The starting design is an 88-residue helical minibinder that rests its first two helices against a DUF3572 domain-containing protein from Jannaschia.

Target: MKQDDAEVIALNALAWIAGADLLDTFQSSTGVDRDTIRQAAQDPELLGAVLDFVMMDDDWVQGVCRAQSLRHETFLAARAALPGGQSPHWT

Starting binder: QENLAELVEEMLEDLRELLEEARRSPGVSETKFQKAIALAKVIGKLIKEIEDEEARERFEREFERMEEETEELAKEIREAREARRRRQ

Computed backbone of the complex, before any changes:
């Protein structure tokens, strides 16, 4: 999966977060304020953080995947294609 | 709420810029267009959270105009892709 394709998936996930009333939770969890939300729309590292947030809850992952007609494997591939997508066990 | 209105204003400018970039490239990256669609979805959700009715209605009108421009660009992209295919 190309990084540009993963960015689209992550940006749609951000739209899902907004529609699910989870923006305040996202900001509290990640430390991303409102100005940074604008920057996240244009920054692959911040888009990766969007997917990391979604992965905190399996129901959120299912909601994002359903909204975009994605398989779970495709969602995970999108995370891997964005900066910081390597396994947490690797440095 | 004032910070939310400022955010929406700035993101609408970002959307306009992204749409112009997509239009300027005749071999238009479908990915840039898909990013514009996704960004528009974020903006639309944020507009709904604005409590000031006058500000919300103003942004909704501007957003509707940009949605029309996005649909026009989608048609242009399809036509450009078909024209390229015919020459190959």
């Amino acid at each position: 999966m190309k990084q540009d394709d993963a960015e689209v998936i992550a940006l749609n996930a951000l739209a899902w977060i907004a529609g699910a009333d989870l923006l305040d939770t996202f900001q509290s969890s990640t430390g991303v304020d409102r100005d940074t939300i604008r920057q996240a729309a244009q920054d692959p590292e911040l888009l990766g953080a969007v997917l990391d947030f979604v992965m905190m809850d399996d129901d959120w992952v299912q909601g994002v995947c359903r909204a975009q007609s994605l398989r779970h494997e495709t969602f995970l591939a999108a995370r891997a294609a964005l900066p910081g997508g390597q396994s947490p066990h690797w440095t | 709420q004032e910070n939310l209105a400022e955010l929406v204003e700035e993101m609408l400018e970002d959307l306009r810029e992204l749409l112009e970039e997509a239009r300027r490239s005749p071999g238009v990256s479908e990915t840039k267009f898909q990013k514009a669609i996704a960004l528009a979805k974020v903006i639309g959700k944020l507009i709904k959270e604005i409590e000031d009715e006058e500000a919300r209605e103003r942004f909704e009108r501007e957003f509707e105009r940009m949605e029309e421009e996005t649909e026009e660009l989608a048609k242009e992209i399809r036509e450009a892709r078909e024209a390229r295919r015919r020459r190959q």

Binder helix 1 gathers L7, E10, M11 and D14 around target R38. Helix 2 runs from target D4 and E7, which pair with binder K35, across the nonpolar target residues L11, L14 and A15, toward target D21. All structures here are model-generated, and their effects on binding are predicted, not measured.

Each design modifies the baseline, the best binder so far. Residues belong to the binder unless marked as the target's.

## Design 1

Q: What happens with M11K/D14K/L39I?

A: Predicted affinity falls sharply, and the starting baseline stays. M11 lay against target R38, D14 formed a salt bridge with it, and L39 grazed target A41. The variant cannot be placed reliably, so its contacts are unknown, but two new lysines beside an arginine plausibly cause repulsion.

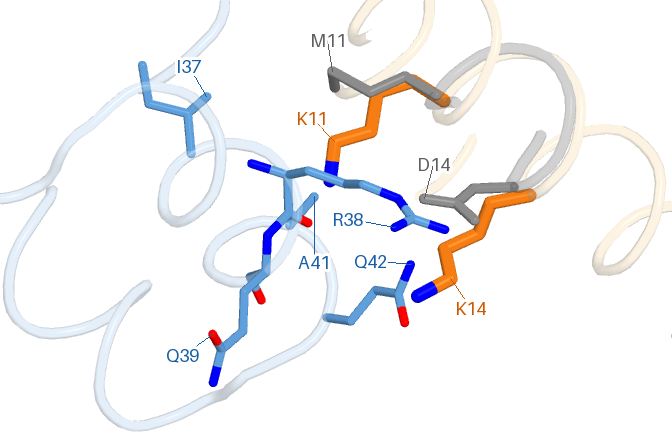
M11K/D14K laid onto the earlier pose near target R38 and Q42, with old side chains gray, new ones orange and target residues blue. These views use one predicted model apiece and draw its polar contacts as dashes; only those that persist from model to model count as bonds in the text.

## Design 2

Q: How does E2M/E49Q fare?

A: The modelled interface improves, making this the baseline. On helix 2, Q49 removes a negative charge near target D21 and hydrogen-bonds to the backbone of target A18. M2, in the opening loop, only brushes target R34 and D35. Relief of repulsion is a reasonable explanation, though either change could contribute.

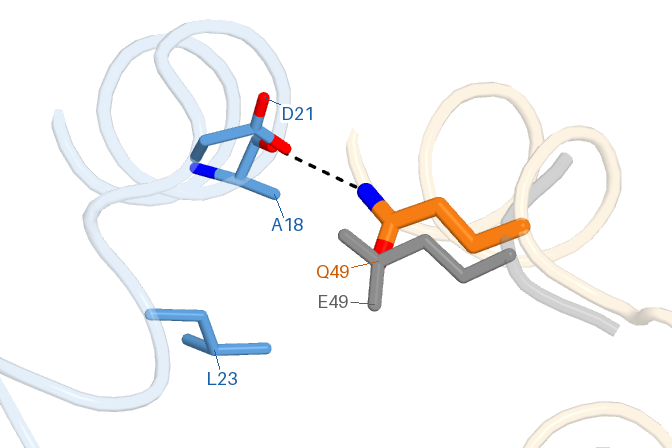
E49Q beside target A18, D21 and L23.

## Design 3

Q: What does the calculation make of L7W/E10L/V42I?

A: Predicted affinity rises, and all three changes carry forward. W7 keeps leucine's contacts with target R34 and R38, reaches target L23 and I37, and hydrogen-bonds to the backbone of target R34. L10 gives up a salt bridge but still lies against target R38, while I42, like valine, covers target L14 and A15.

The opening loop also settles against target R34 and D35. Broader packing seems to outweigh the lost polar contacts, which include Q49's hydrogen bond and K35's bridge to target D4.

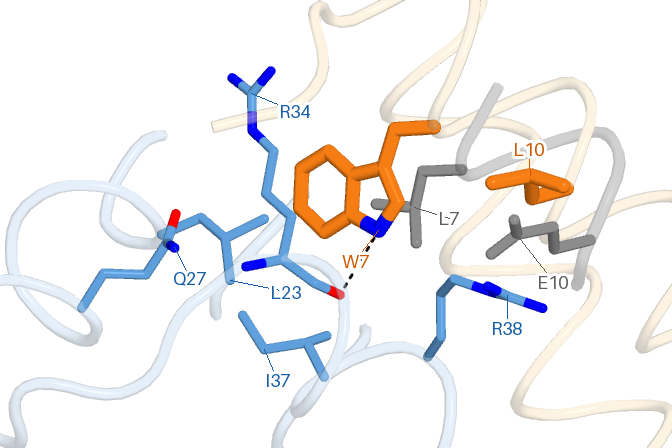
L7W/E10L among target L23, R34, I37 and R38.

## Design 4

Q: What comes of adding two phenylalanines, Q1F/L46F?

A: The pair is strongly disfavored by the calculation and is dropped. On helix 2, F46 presses on target L23 and R34, where leucine only skimmed the former. However, position 1 leaves target R34, M2 loses its packing, and W7 loses target L23. The ring at 46 may be displacing its neighbors.

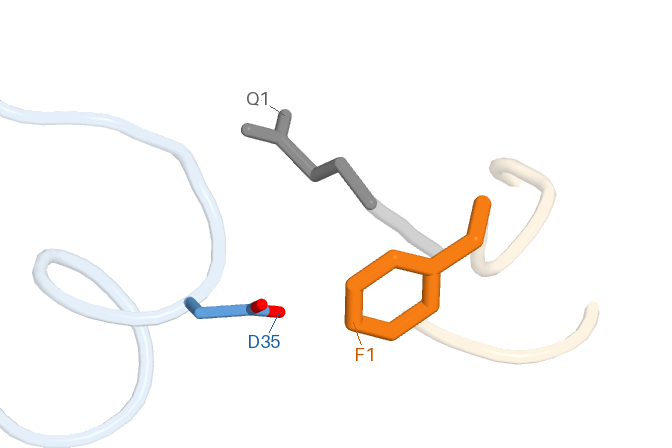
Q1F near target D35, with the old binder laid onto the new pose.

## Design 5

Q: Where do the smaller side chains of Q1D/L10S/L46V lead?

A: Predicted affinity is lower, so the baseline stands. D1 retains only a glancing contact with target R34, and V46 remains marginal at target L23. S10 still meets target R38, but W7 no longer does. Serine may provide too little nonpolar cover for the arginine's long stem.

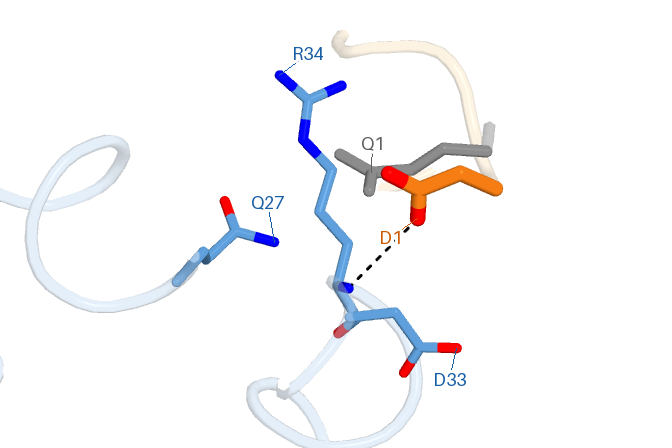
Q1D with target Q27, D33 and R34.

## Design 6

Q: How does M11E/A38Q/K45N compare?

A: Predicted affinity is about the same, and nothing is kept. E11 rests on target R38 as methionine did. Along helix 2, Q38 adds a hydrogen bond to target N12, while N45 and Q49 bond to the target backbone at A15 and A18. W7 and K41 lose their hydrogen bonds, so gains and losses may cancel.

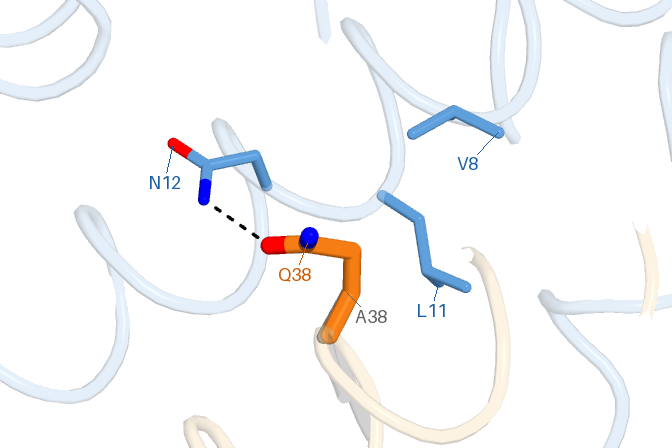
A38Q next to target V8, L11 and N12.

## Design 7

Q: What is the effect of Q1S/K41S/Q49L?

A: The calculation shows little difference, leaving the baseline in place. S1 lets go of target R34, S41 gives up lysine's hydrogen bond to target N12, and L49 stays at the fringe near target D21. The lost contacts appear dispensable.

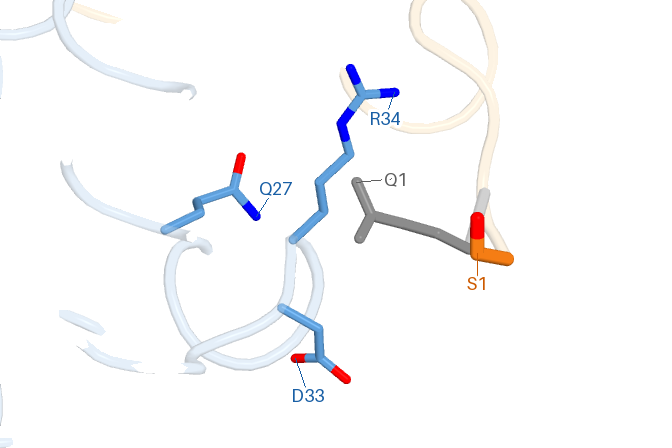
Q1S near target Q27, D33 and R34.

## Design 8

Q: What about Q1F/Q34K/L46F?

A: The modelled interface deteriorates badly, and the changes are discarded. K34 touches target V8 just as glutamine did. F46 again gains target L23 and R34 while positions 1, 2 and 7 lose packing. Together with design 4, this implicates the phenylalanine pair without separating its members.

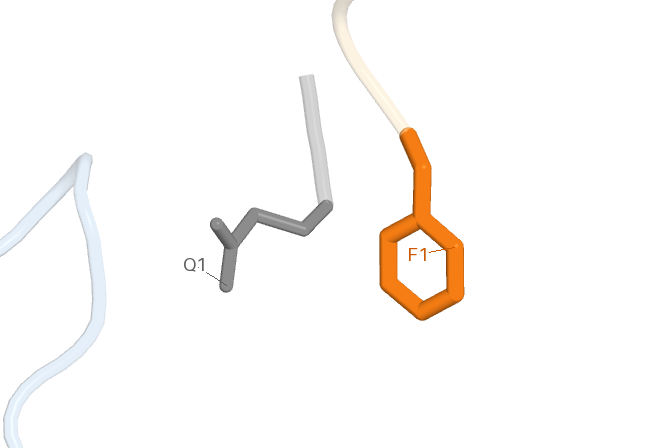
Q1F, with the old binder laid onto the new pose and no target residue close enough to draw.

## Design 9

Q: How does the binder respond to M2L/L10R/K35A?

A: Predicted affinity is far lower, and the baseline holds. Previously M2 held target R34 and D35, L10 covered target R38, and K35 engaged target E7, L11 and A41. No dependable pose emerges for the variant. Removing the lysine's salt bridge and placing arginine beside target R38 are both plausible causes.

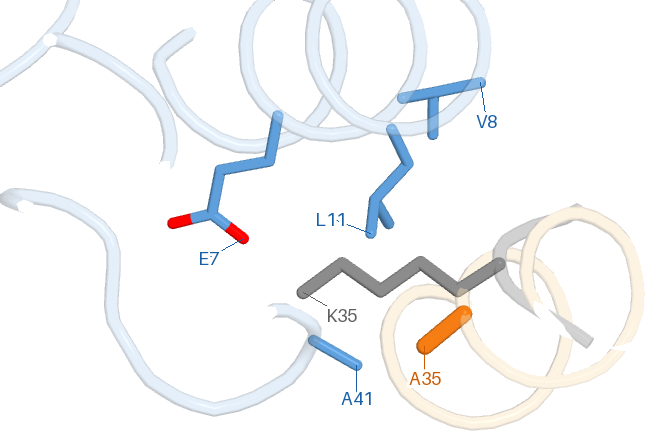
K35A with target E7, V8, L11 and A41.

## Design 10

Q: What follows from A22I/K41S/K45N?

A: This set is favored by the calculation and becomes the baseline. N45 preserves lysine's packing on target A18 and G19, and its short amide adds a hydrogen bond to the backbone of target A15. Q49 regains its bond to target A18. S41 loses the bond to target N12, and position 22 on helix 1 stays off the interface.

The backbone bonds may help, but K41S and K45N each appeared in a neutral design, so the contacts do not fully explain the gain.

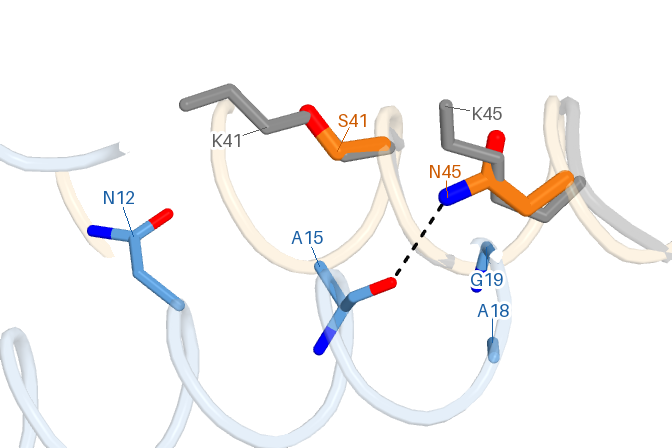
K41S/K45N along target N12, A15, A18 and G19.

## Design 11

Q: How does L4D/T31Y/K35H turn out?

A: Predicted affinity falls steeply, and none of it is retained. D4 gains a salt bridge to target R34, and Y31 extends from target D4 to V8 and E7. Yet H35 keeps only target L11, losing the salt bridge to target E7 and the backbone bond to target A41. A38 and I42 also lose some packing. Shorter and mostly uncharged, histidine is probably a poor substitute for this lysine.

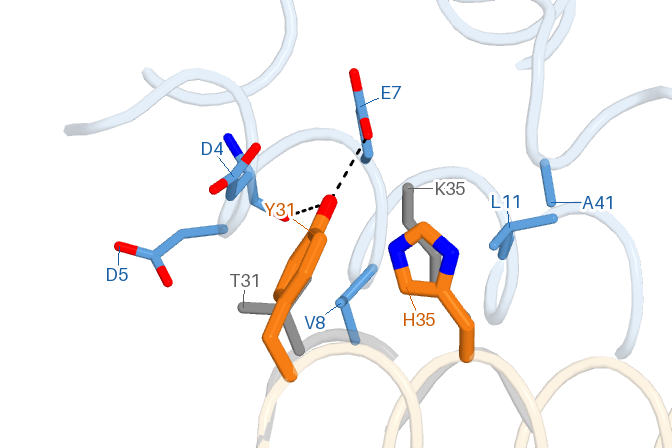
T31Y/K35H among target D4, E7, V8, L11 and A41.

## Design 12

Q: What do the bulkier residues of L10F/K35R bring?

A: The modelled interface deteriorates, so L10 and K35 stay. F10 still lies on target R38, and R35 reproduces lysine's salt bridge and backbone bond. Elsewhere, W7 loses target R38 and I42 loses target L11. The extra bulk may disturb neighboring packing even though the chemistry is similar.

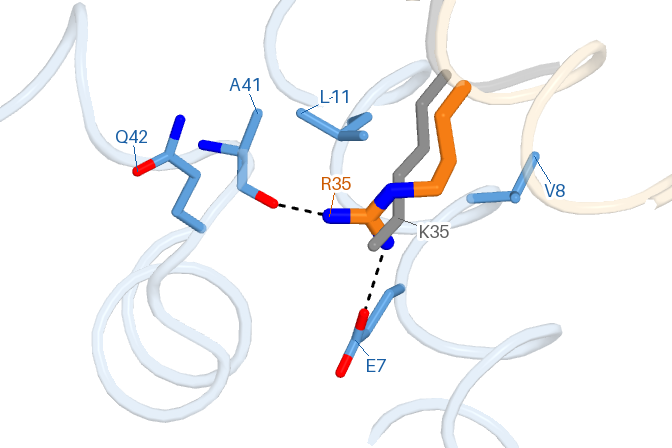
K35R beside target E7, L11 and A41.

## Design 13

Q: Does Q34A/L46V/Q49L shift the prediction?

A: It hardly moves, and the baseline is unchanged. A34 still reaches target V8, V46 remains peripheral, and L49 cannot make glutamine's hydrogen bond to target A18. A few other helix 2 contacts disappear, perhaps offset by L4 meeting target R34 and K35 pairing with target D4.

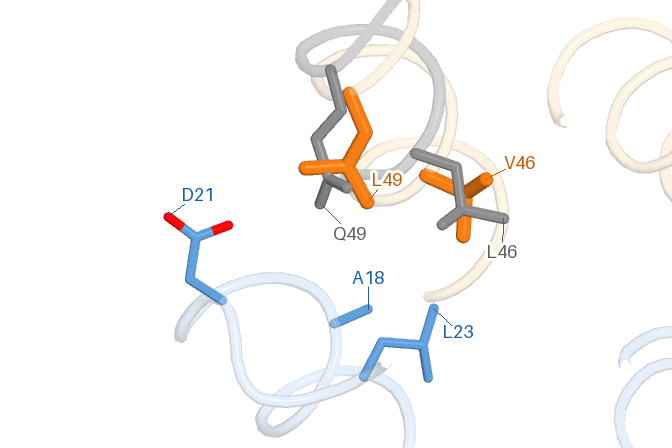
L46V/Q49L near target A18, D21 and L23.

## Design 14

Q: What results from two new lysines, E17K/Q34K?

A: Predicted affinity stays level, and neither is adopted. Position 17 on helix 1 has no lasting target contact either way, and K34 keeps target V8. This supports the view that Q34K was a bystander in design 8.

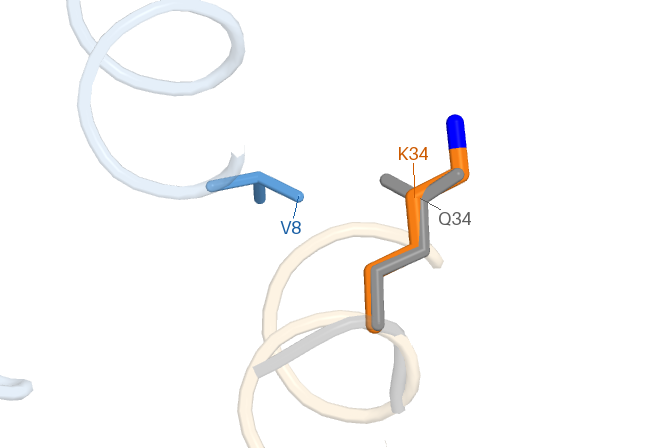
Q34K against target V8.

## Design 15

Q: How does R24K/T31I measure up?

A: The calculation has no clear preference, so the baseline remains. Position 24 stays out of contact. On helix 2, I31 keeps threonine's contact with target D4 and adds target V8, a reminder that extra contact need not raise predicted affinity.

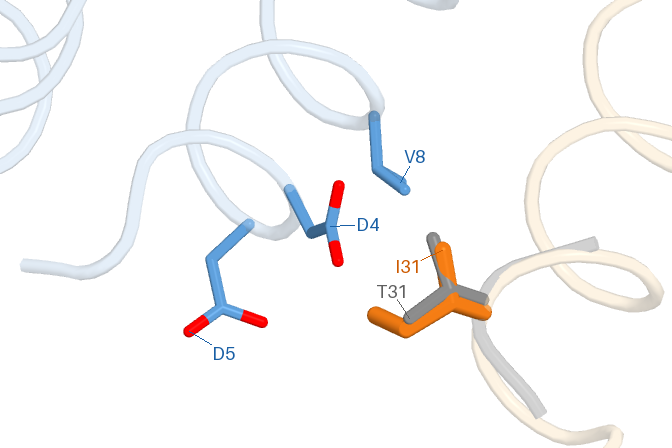
T31I with target D4, D5 and V8.

## Design 16

Q: What does R58E/R87A do on helix 3?

A: The modelled interface is about as good as before, and the arginines stay. Neither position contacts the target steadily before or after, which likely explains why the shift in charge matters so little.

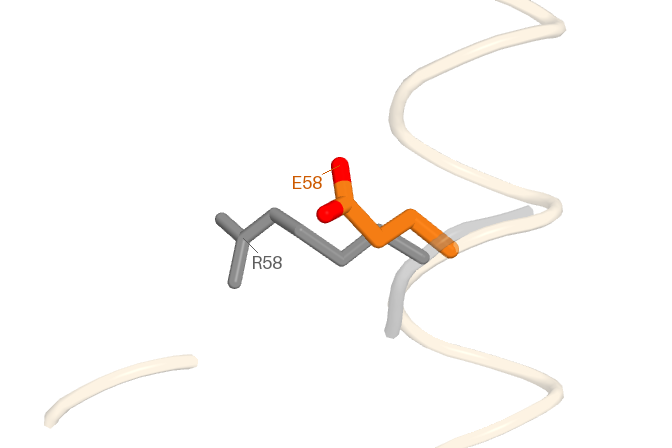
R58E, with no target residue near enough to show.

## Design 17

Q: What is the verdict on W7F/N45E/E71K?

A: Predicted affinity is essentially unchanged, and the baseline is kept. F7 holds target R34, I37 and R38 but loses target L23 and tryptophan's hydrogen bond. E45 still covers target A18 and G19 without asparagine's backbone bond, and position 71 on helix 3 remains out of contact. Neither hydrogen bond seems essential.

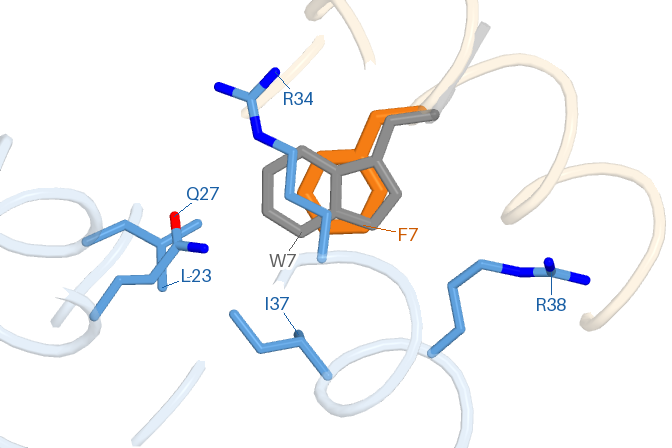
W7F among target L23, R34, I37 and R38.

## Design 18

Q: How does W7M/Q49L/E67K perform?

A: It is disfavored by the calculation and set aside. M7 touches the same target residues as F7 did, L49 loses the bond to target A18, and position 67 stays off the interface. M2 and K35 also lose bonds to the target backbone. Since Q49L appeared in two neutral designs, suspicion falls on methionine, whose flexible chain may fill this site less well than a flat ring.

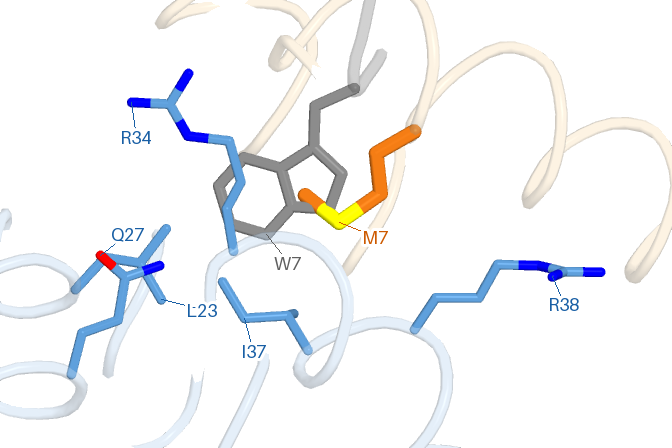
W7M beside target L23, R34, I37 and R38.

## What the target wants

Design 10 is the best overall, carrying E2M/L7W/E10L/A22I/K41S/V42I/K45N/E49Q. Its interface is modelled with confidence, and its predicted affinity is far higher than the starting binder's.

Its sequence: QMNLAEWVELMLEDLRELLEEIRRSPGVSETKFQKAIALASIIGNLIKQIEDEEARERFEREFERMEEETEELAKEIREAREARRRRQ

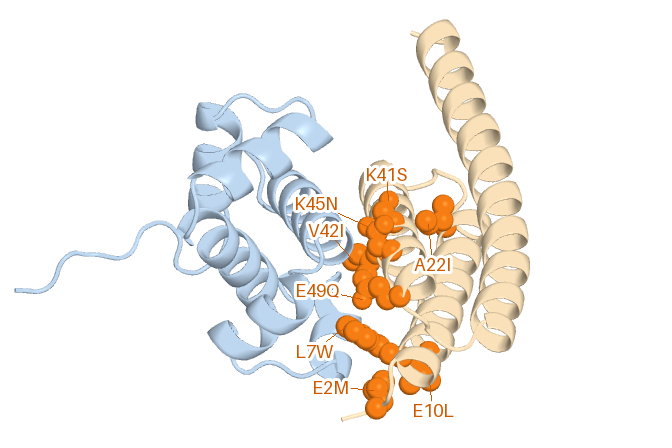
The whole final complex, with the target pale blue, the binder pale orange and side chains that differ from the start as orange spheres.

On helix 1, the predictions favor an aromatic residue at position 7, tryptophan or phenylalanine, against target R34, I37 and R38. They also favor surrounding target R38 with nonpolar packing and negative charge, supplied here by L10, M11 and D14, while M2 holds the opening loop against target R34 and D35.

On helix 2, they favor lysine at 35 to pair with target E7, a branched nonpolar residue at 42 over target L11, L14 and A15, and neutral amides at 45 and 49 facing the target backbone, although those two allow alternatives. Positions 34 and 41 and the tested sites on helix 3 appear tolerant.

Because the changes came in groups, the cautions are inferences. The predictions argue against positive charge beside target R38, replacing K35, restoring an acid at 49 near target D21, and pairing phenylalanines at 1 and 46.